User: A phenylalanine sits in a loop of my target, among charged side chains. The protein is a GIY-YIG nuclease family protein from Bradyrhizobium barranii.

Target sequence: MSADWSRRFLPPVREHRQLYVIQDPGSGFLKIGKAFDPEGRLSQFQTGTPHQLTIVHTHCCEDDAEAPALEPMVHRILAEHRVRGEWFNVTLDQAKAAIAQARAQLFR

Starting nanobody: QVQLVESGGGVVQAGGSLRLSCAASGSTFNIDAMAWYRQAPGNVRRLVAAISIARGRINYEDSVRGRFTISRDNAENTVSLQMNSLKPEDTAIYYCNVEVDDPERDYSYDSWGQGTQVTVSS

The two are predicted to dock like this:
């Protein structure tokens, strides 16, 4: 192996926390949260259900402060559709619209 | 509740190295990542590096890429930051962070250490 260790350990493009939308196909409900690693979070939630959860959307935040600010705003916008915790009885289009609305409020 | 304790800060000459450690106590299941942030005087706290718990994915700020290495120690609840080729601009208070789910409320929250000072002199 001729490549030095620093090239081996350079990760891909820098990331900060992203908003994710996970769907439970059994109920159709959407979970809206944030993570550095949405696929890793999915695998953690997957152990609690036989239904194959899927990430149906990821909102790419522009800096590290965005997701922590957006997540509670999105939850408030969707509050009347809350099932439990971070799970909502909404369509993907409604979730995306709530994210867009929250972002518009955050950056106005 | 998760509590974080940082150690390893100090004063070092430019070009030197330091290793920071962060030990997490309490429940650590259902956490996304362990991360290091830093705050220089007069600036906002910014992400330095993160390592995801589930998949071990690593992210670095551009200015530290190739010089700093984040890792988890054999104890899963400990994260370290090896800082090599230190520069005066790396001077800051370094904070450990995790985001933890509250299982009773189904909400997540950030838990922060108290910070450890790193000072790099010319």
């Amino acid at each position: 192996m001729s490549a030095d260790w620093s090239r081996r350990f350079l990760p891909p493009v820098r990331e900060h926390r992203q908003l994710y939308v996970i769907q439970d196909p059994g109920s159709g409900f959407l979970k809206i949260g944030k993570a550095f690693d949405p696929e890793g979070r999915l695998s953690q939630f997957q152990t609690g259900t036989p239904h194959q959860l899927t990430i149906v959307h990821t909102h790419c935040c522009e800096d590290d402060a965005e997701a922590p600010a957006l997540e509670p705003m999105v939850h408030r916008i969707l509050a009347e559709h809350r099932v439990r915790g971070e799970w909502f009885n909404v369509t993907l289009d409604q979730a995306k619209a709530a994210i867009a609305q929250a972002r518009a409020q955050l950056f106005r | 509740q998760v509590q974080l304790v940082e150690s390893g800060g100090g004063v070092v000459q430019a070009g030197g190295s330091l290793r920071l450690s962060c030990a997490a106590s309490g429940s650590t299941f259902n956490i996304d990542a362990m991360a290091w942030y830093r705050q220089a005087p007069g600036n906002v706290r910014r992400l330095v590096a993160a390592i995801s718990i589930a998949r071990g994915r690593i992210n670095y700020e551009d200015s530290v890429r190739g010089r700093f290495t984040i890792s988890r120690d054999n104890a899963e609840n400990t994260v370290s930051l090896q800082m090599n080729s230190l520069k005066p601009e790396d001077t800051a208070i370094y904070y450990c962070n995790v985001e933890v789910d509250d299982p009773e409320r189904d909400y997540s929250y950030d838990s922060w250490g108290q910070g450890t000072q790193v000072t790099v002199s010319s």

How do they meet?

Advisor: Numbering each chain sequentially, that residue is target Phe36, and the binder's Ala33, Ala35, Leu47 and Ala50 surround it. CDR1 and CDR2 reach target Asp37 and the helix beyond, while acidic CDR3 residues pair with target Arg17, Lys31, Lys34 and Arg41. Every structure and binding effect here, however plausible, is only a prediction. Each round's swaps alter the best binder so far, called the reference.

User: What does D106S in CDR3 do?

Advisor: It is level with the reference by the score and is not kept. Ser106 gives up the salt bridge to target Lys31 and forms a backbone hydrogen bond with target Glu86. Binder Asp101 takes over Lys31, which may offset the loss.

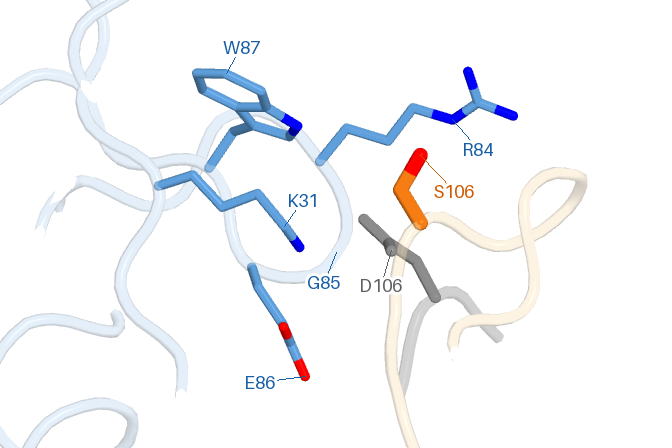
D106S near target Lys31 and Glu86, with the old side chain gray, the new one orange and target residues blue. Throughout, dashed lines are the polar contacts of just the one model drawn; some don't hold up in repeat predictions, and the text doesn't count them.

User: And Y107R, next door?

Advisor: That is superior by the score and becomes the reference. The tyrosine only grazes target Glu86, whereas arginine packs against it. Closer contact with an acidic residue plausibly outweighs the nearby positive charge of target Arg82.

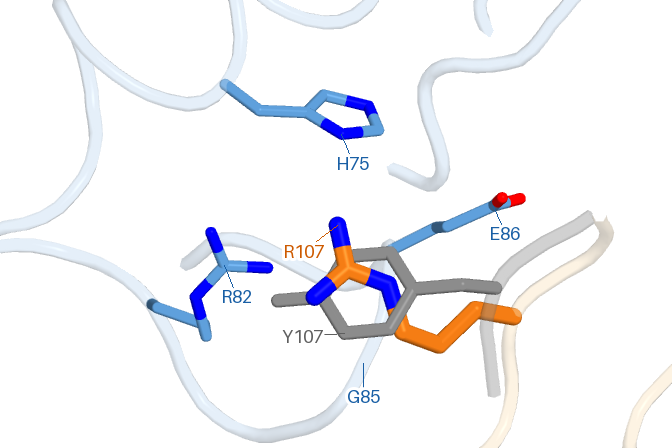
Y107R beside target Arg82 and Glu86.

User: How about A54K/R55T/E99D?

Advisor: Far inferior by the score, so it is dropped. In CDR2, Lys54 adds contact with target Ser43, but Thr55 trades arginine's salt bridge to target Asp37 for a hydrogen bond and no longer reaches Glu39 or Gly40. In CDR3, Asp99 pairs with target Arg41, which binder Asp101 releases. Shortening residue 55 is one possible cause.

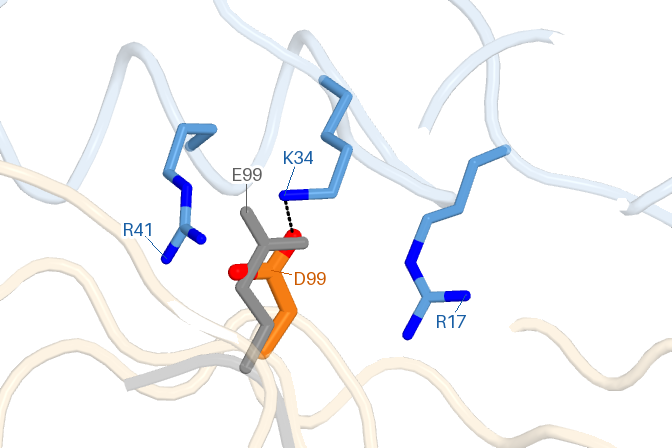
E99D among target Arg17, Lys34 and Arg41.

User: What about D32N/R55K/S108T?

Advisor: The score rates it far inferior, and the reference stays. In CDR1, Asp32 hydrogen-bonds to the backbone of target Phe36 and Asp37; Asn32 bonds to Arg41 and Gln44 instead. Lys55 retains only target Gly40, while Thr108 gains bonds to target Lys34 and Arg41. The binder also shifts, obscuring each swap's share.

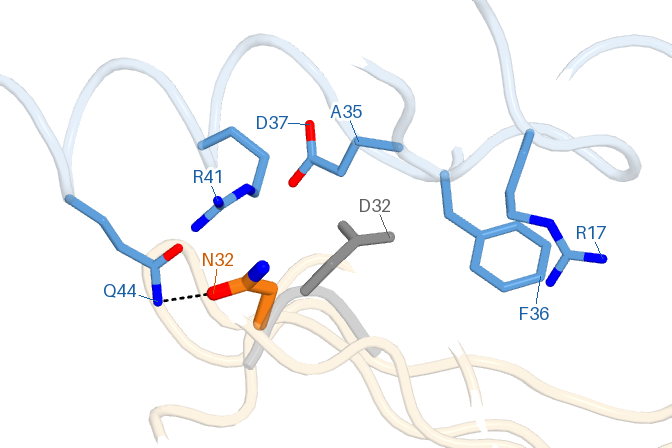
D32N with target Phe36, Asp37, Arg41 and Gln44.

User: And D32N/A54L/I58L?

Advisor: This too is far inferior and is discarded. Asn32 again leaves the target loop, and binder Asn30 and Ile31 lose target Gln44. Leu54 adds target Ser43, while residue 58 has no steady contact either way. Asn32 is common to both setbacks but is not tested alone.

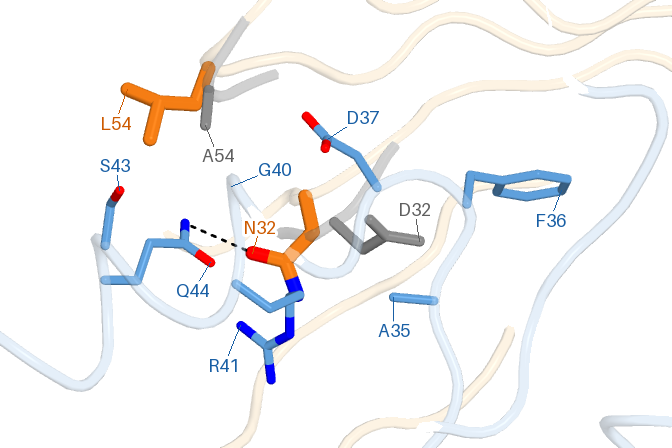
D32N/A54L near target Asp37, Gly40, Ser43 and Gln44.

User: What does A54V do alone?

Advisor: The score is essentially unchanged, as is the reference. Valine keeps alanine's contact with target Gly40 and adds Gln44, so this helix face seems to accept a little extra bulk without rewarding it.

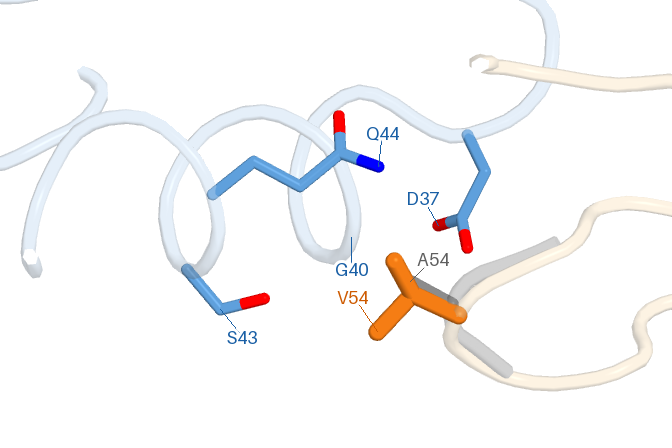
A54V against target Gly40 and Gln44.

User: And S52L in CDR2?

Advisor: It is far inferior by the score and is set aside. Ser52 hydrogen-bonds to target Asp37; leucine packs on Phe36 and Asp37 but cannot make that bond. Binder Asn59 also loses target Glu15. In this setting, the added packing apparently does not repay those losses.

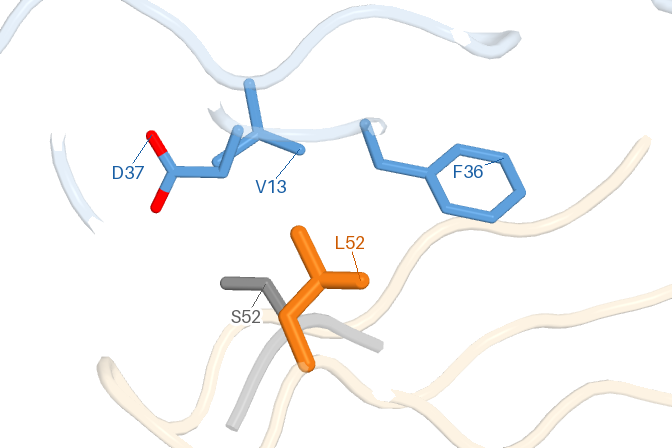
S52L beside target Phe36 and Asp37.

User: What follows from E99W/R107V/S108K?

Advisor: A far inferior design, which is not kept. Trp99 packs on target Arg17 and Phe36 but forfeits glutamate's salt bridges to Arg17 and Lys34. Val107 and Lys108 both let go of target Glu86, and the binder moves. Losing several polar anchors together probably accounts for it.

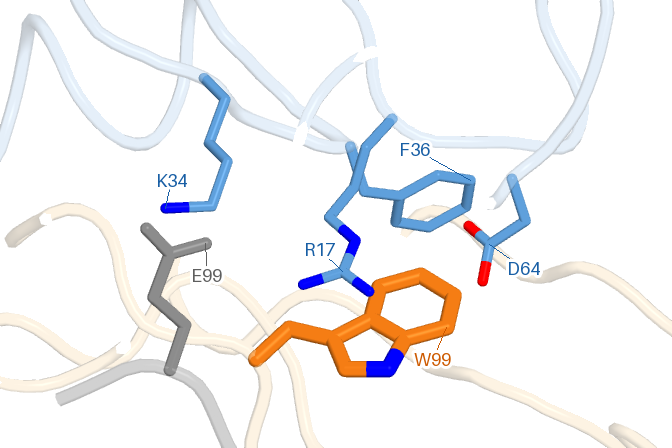
E99W near target Arg17, Lys34 and Phe36.

User: How does D32Q/A54V/D101Y/P103F fare?

Advisor: It is superior by the score, and all four swaps enter the reference. Tyr101 replaces a salt bridge to target Arg41 with packing on Arg41 and Phe45, plus hydrogen bonds to Lys31 and Glu86. Phe103 covers target Gln44 and Phe45, where proline has no steady contact. Val54 reaches target Gln44, and binder Glu99 picks up Arg41 and the Phe36 backbone.

Gln32 bonds to target Arg41 and Gln44 just as Asn32 does, so that arrangement need not be harmful. Aromatic cover of the helix is an attractive explanation, though no single swap can claim the gain.

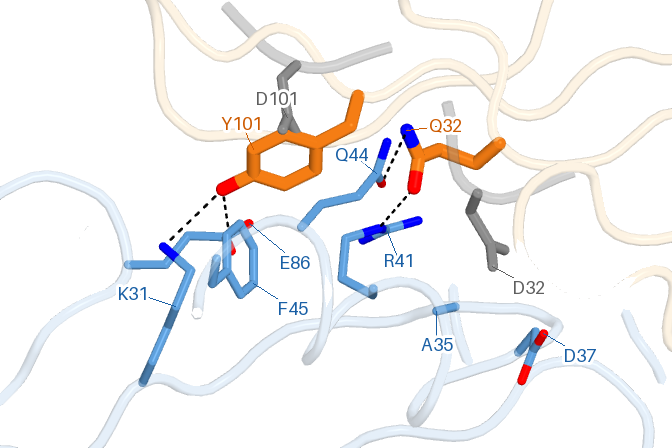
D32Q/D101Y with target Lys31, Arg41, Gln44, Phe45 and Glu86.

User: What about A50L/R57G/D106I?

Advisor: By the score it is inferior, so the reference stands. Leu50 extends from target Phe36 to Val13 and Glu15, but Gly57 loses arginine's salt bridge to Glu15. Ile106 packs on target Arg84, Gly85 and Trp87 while surrendering the Lys31 bridge. The new hydrophobic contacts may not cover the lost charge pairs.

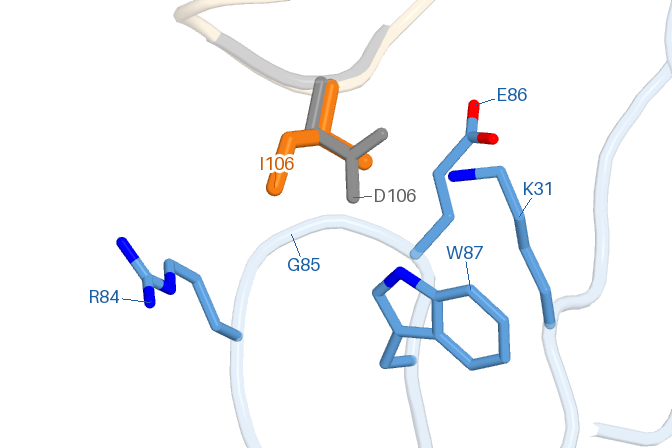
D106I near target Lys31, Arg84, Gly85 and Trp87.

User: And S52L/R57K/R105L?

Advisor: This combination is superior and becomes the reference. Leu52 again trades the hydrogen bond to target Asp37 for packing on Phe36. Lys57 drops the bridge to target Glu15, and CDR3 residue 105 has no steady contact before or after. The binder resettles, with framework Arg45 and Arg46 pairing with target Asp64 and Glu15. Since S52L alone is far inferior in round 7, its value seems to depend on the surrounding residues and the pose.

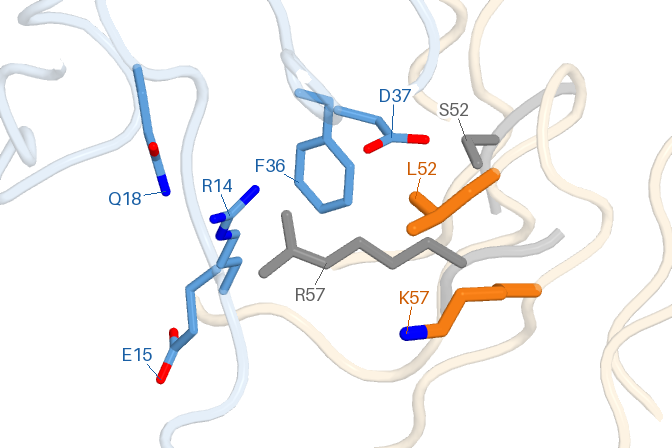
S52L/R57K near target Glu15, Phe36 and Asp37.

User: What happens with R55Y/N59T/Y101R?

Advisor: The result is far inferior by the score and is dropped. Tyr55 loses arginine's hold on target Asp37, Glu39 and Gly40, and Thr59 remains marginal. Arg101 keeps the helix packing and pairs with target Glu86, but brings positive charge close to Lys31 and Arg41. The lost bridge and the repulsion could both contribute.

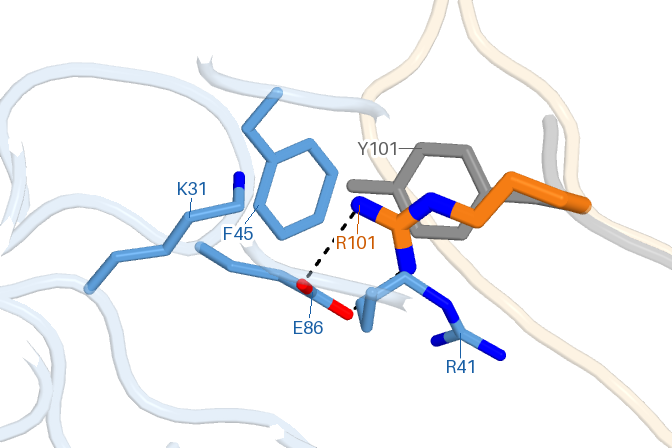
Y101R among target Lys31, Arg41, Phe45 and Glu86.

User: And Q32R/R107Y/Y109L?

Advisor: Also far inferior, and not carried forward. Arg32 rests on target Gln44 without glutamine's hydrogen bonds to it and Arg41. Residue 107 only brushes target Glu86 in either form, and 109 makes no steady contact. The missing bonds may matter, as may the framework's lost contacts with target Glu15 and Phe36.

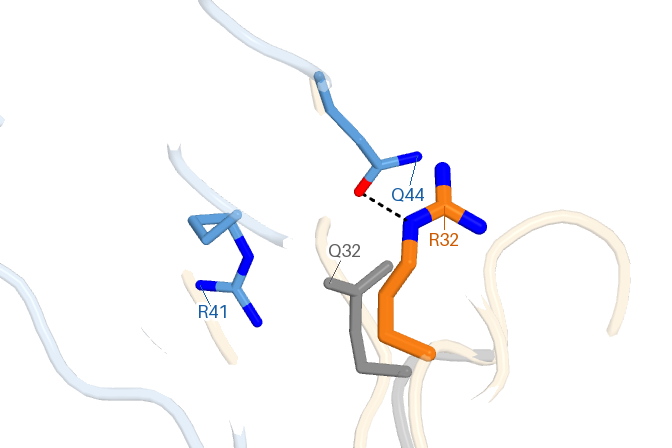
Q32R beside target Arg41 and Gln44.

User: How about Q32D/R55T/Y101E?

Advisor: The score puts it far below the reference, which stays. Asp32 regains its bonds to the target loop, but Thr55 hardly reaches target Asp37. Glu101 pairs with target Lys31, yet loses the Arg41 packing and sits near acidic Glu86. The binder shifts and both new framework salt bridges break, suggesting that restored contacts cannot simply be added to this design.

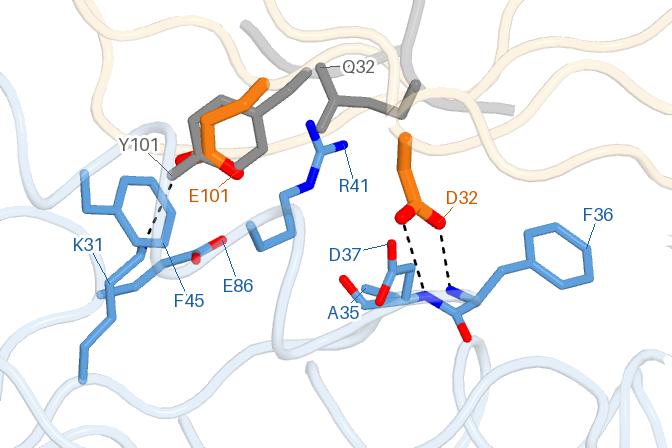
Q32D/Y101E with target Lys31, Phe36, Asp37, Arg41 and Glu86.

User: What does A50L/E99S/R107D/Y109K give?

Advisor: It is far inferior by the score and is discarded. No reliable pose emerges, so the new contacts are unknown. Serine cannot reproduce Glu99's salt bridges to target Arg17 and Arg41, and Asp107 might repel target Glu86, but both explanations are conjecture.

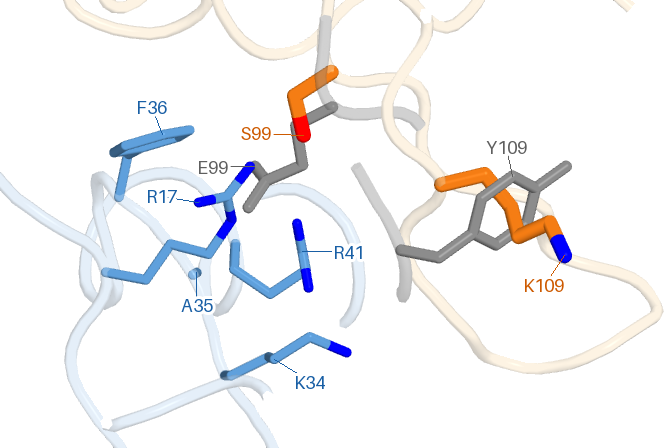
E99S/Y109K with target Arg17, Lys34 and Arg41.

User: And D110Y in CDR3?

Advisor: That swap is inferior, so Asp110 stays. Tyrosine packs on target Arg17, Lys34 and Pro68 and bonds to the Asp64 backbone, but loses the Arg17 salt bridge. Charge pairing appears more valuable here than broader contact.

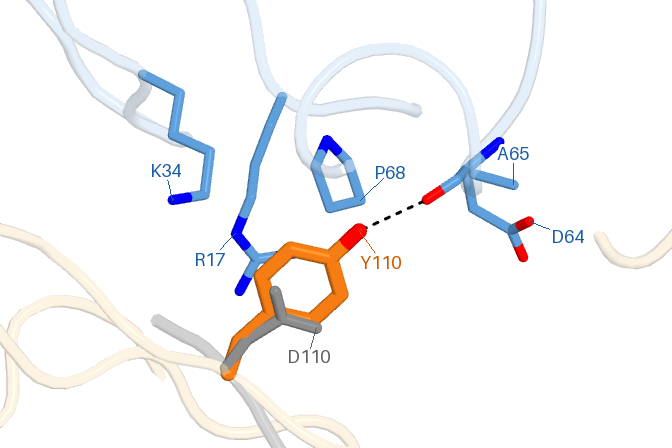
D110Y near target Arg17, Lys34, Asp64 and Pro68.

User: What about Y109F?

Advisor: It ties by the score, and the reference keeps tyrosine. Neither ring steadily touches the target, which fits the hydroxyl making little difference.

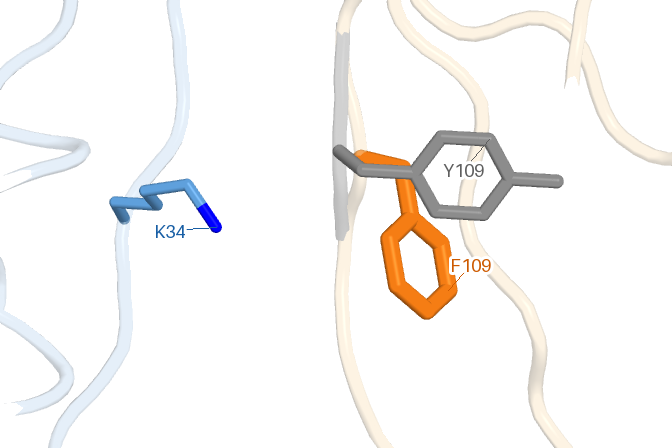
Y109F with target Lys34.

User: And L52Y/Y101V/S108E/D110W?

Advisor: Far inferior by the score, and not adopted. The binder cannot be placed with confidence. The swaps disturb contacts with target Phe36, Phe45, Lys34 and Arg17 at once, and their effects cannot be separated.

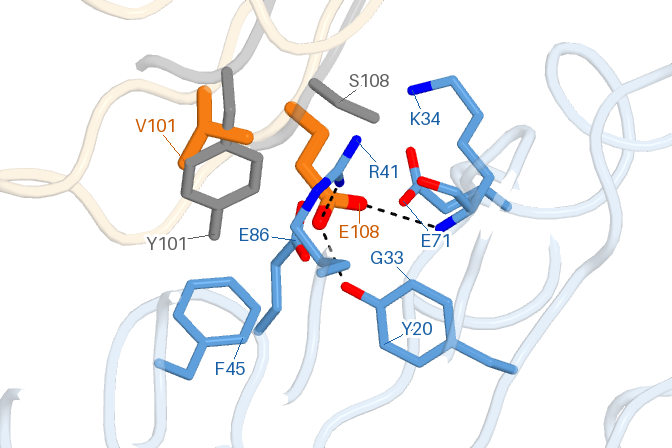
S108E/Y101V with target Lys34, Arg41, Phe45 and Glu86.

User: Which design is best overall?

Advisor: The reference from round 11, carrying D32Q/S52L/A54V/R57K/D101Y/P103F/R105L/Y107R. It is far superior to the start by the score, with a confidently predicted interface.

Final sequence: QVQLVESGGGVVQAGGSLRLSCAASGSTFNIQAMAWYRQAPGNVRRLVAAILIVRGKINYEDSVRGRFTISRDNAENTVSLQMNSLKPEDTAIYYCNVEVYDFELDRSYDSWGQGTQVTVSS

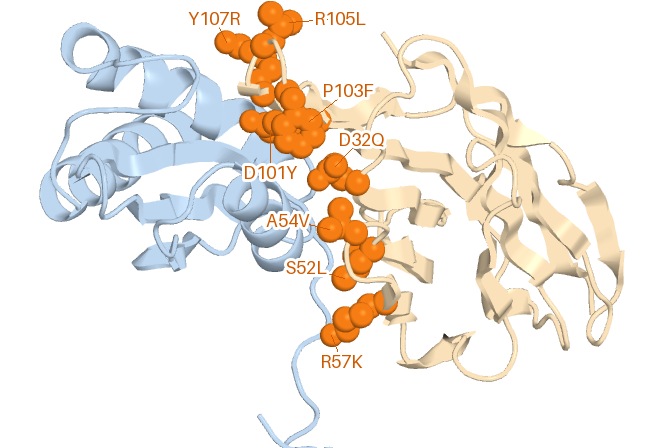
The final complex, with the target pale blue, the binder pale orange and side chains that differ from the start as orange spheres.

User: So what does this target want from a binder?

Advisor: The predictions favor nonpolar cover for target Phe36, supplied by binder Ala33, Leu47, Ala50 and, in this pose, Leu52. Along the target's helix they favor aromatic rings at binder 101 and 103 against Phe45, glutamine at 32 bonding to Arg41 and Gln44, and a small side chain at 54 over Gly40.

Around that core, they favor matched charges: binder Glu99 and Asp110 for target Arg17, Glu99 also for Arg41, binder Arg55 for target Asp37, and framework arginines for target Glu15 and Asp64. Binder Arg107 helps when introduced, although its final contact is slight.

They disfavor trading Asp110's charge for bulk. Every design that replaces Arg55 or Glu99, or swaps out Tyr101, is far inferior, though always with other changes present. Avoid giving up these anchors merely for more contact, and recheck a swap whenever its surroundings change.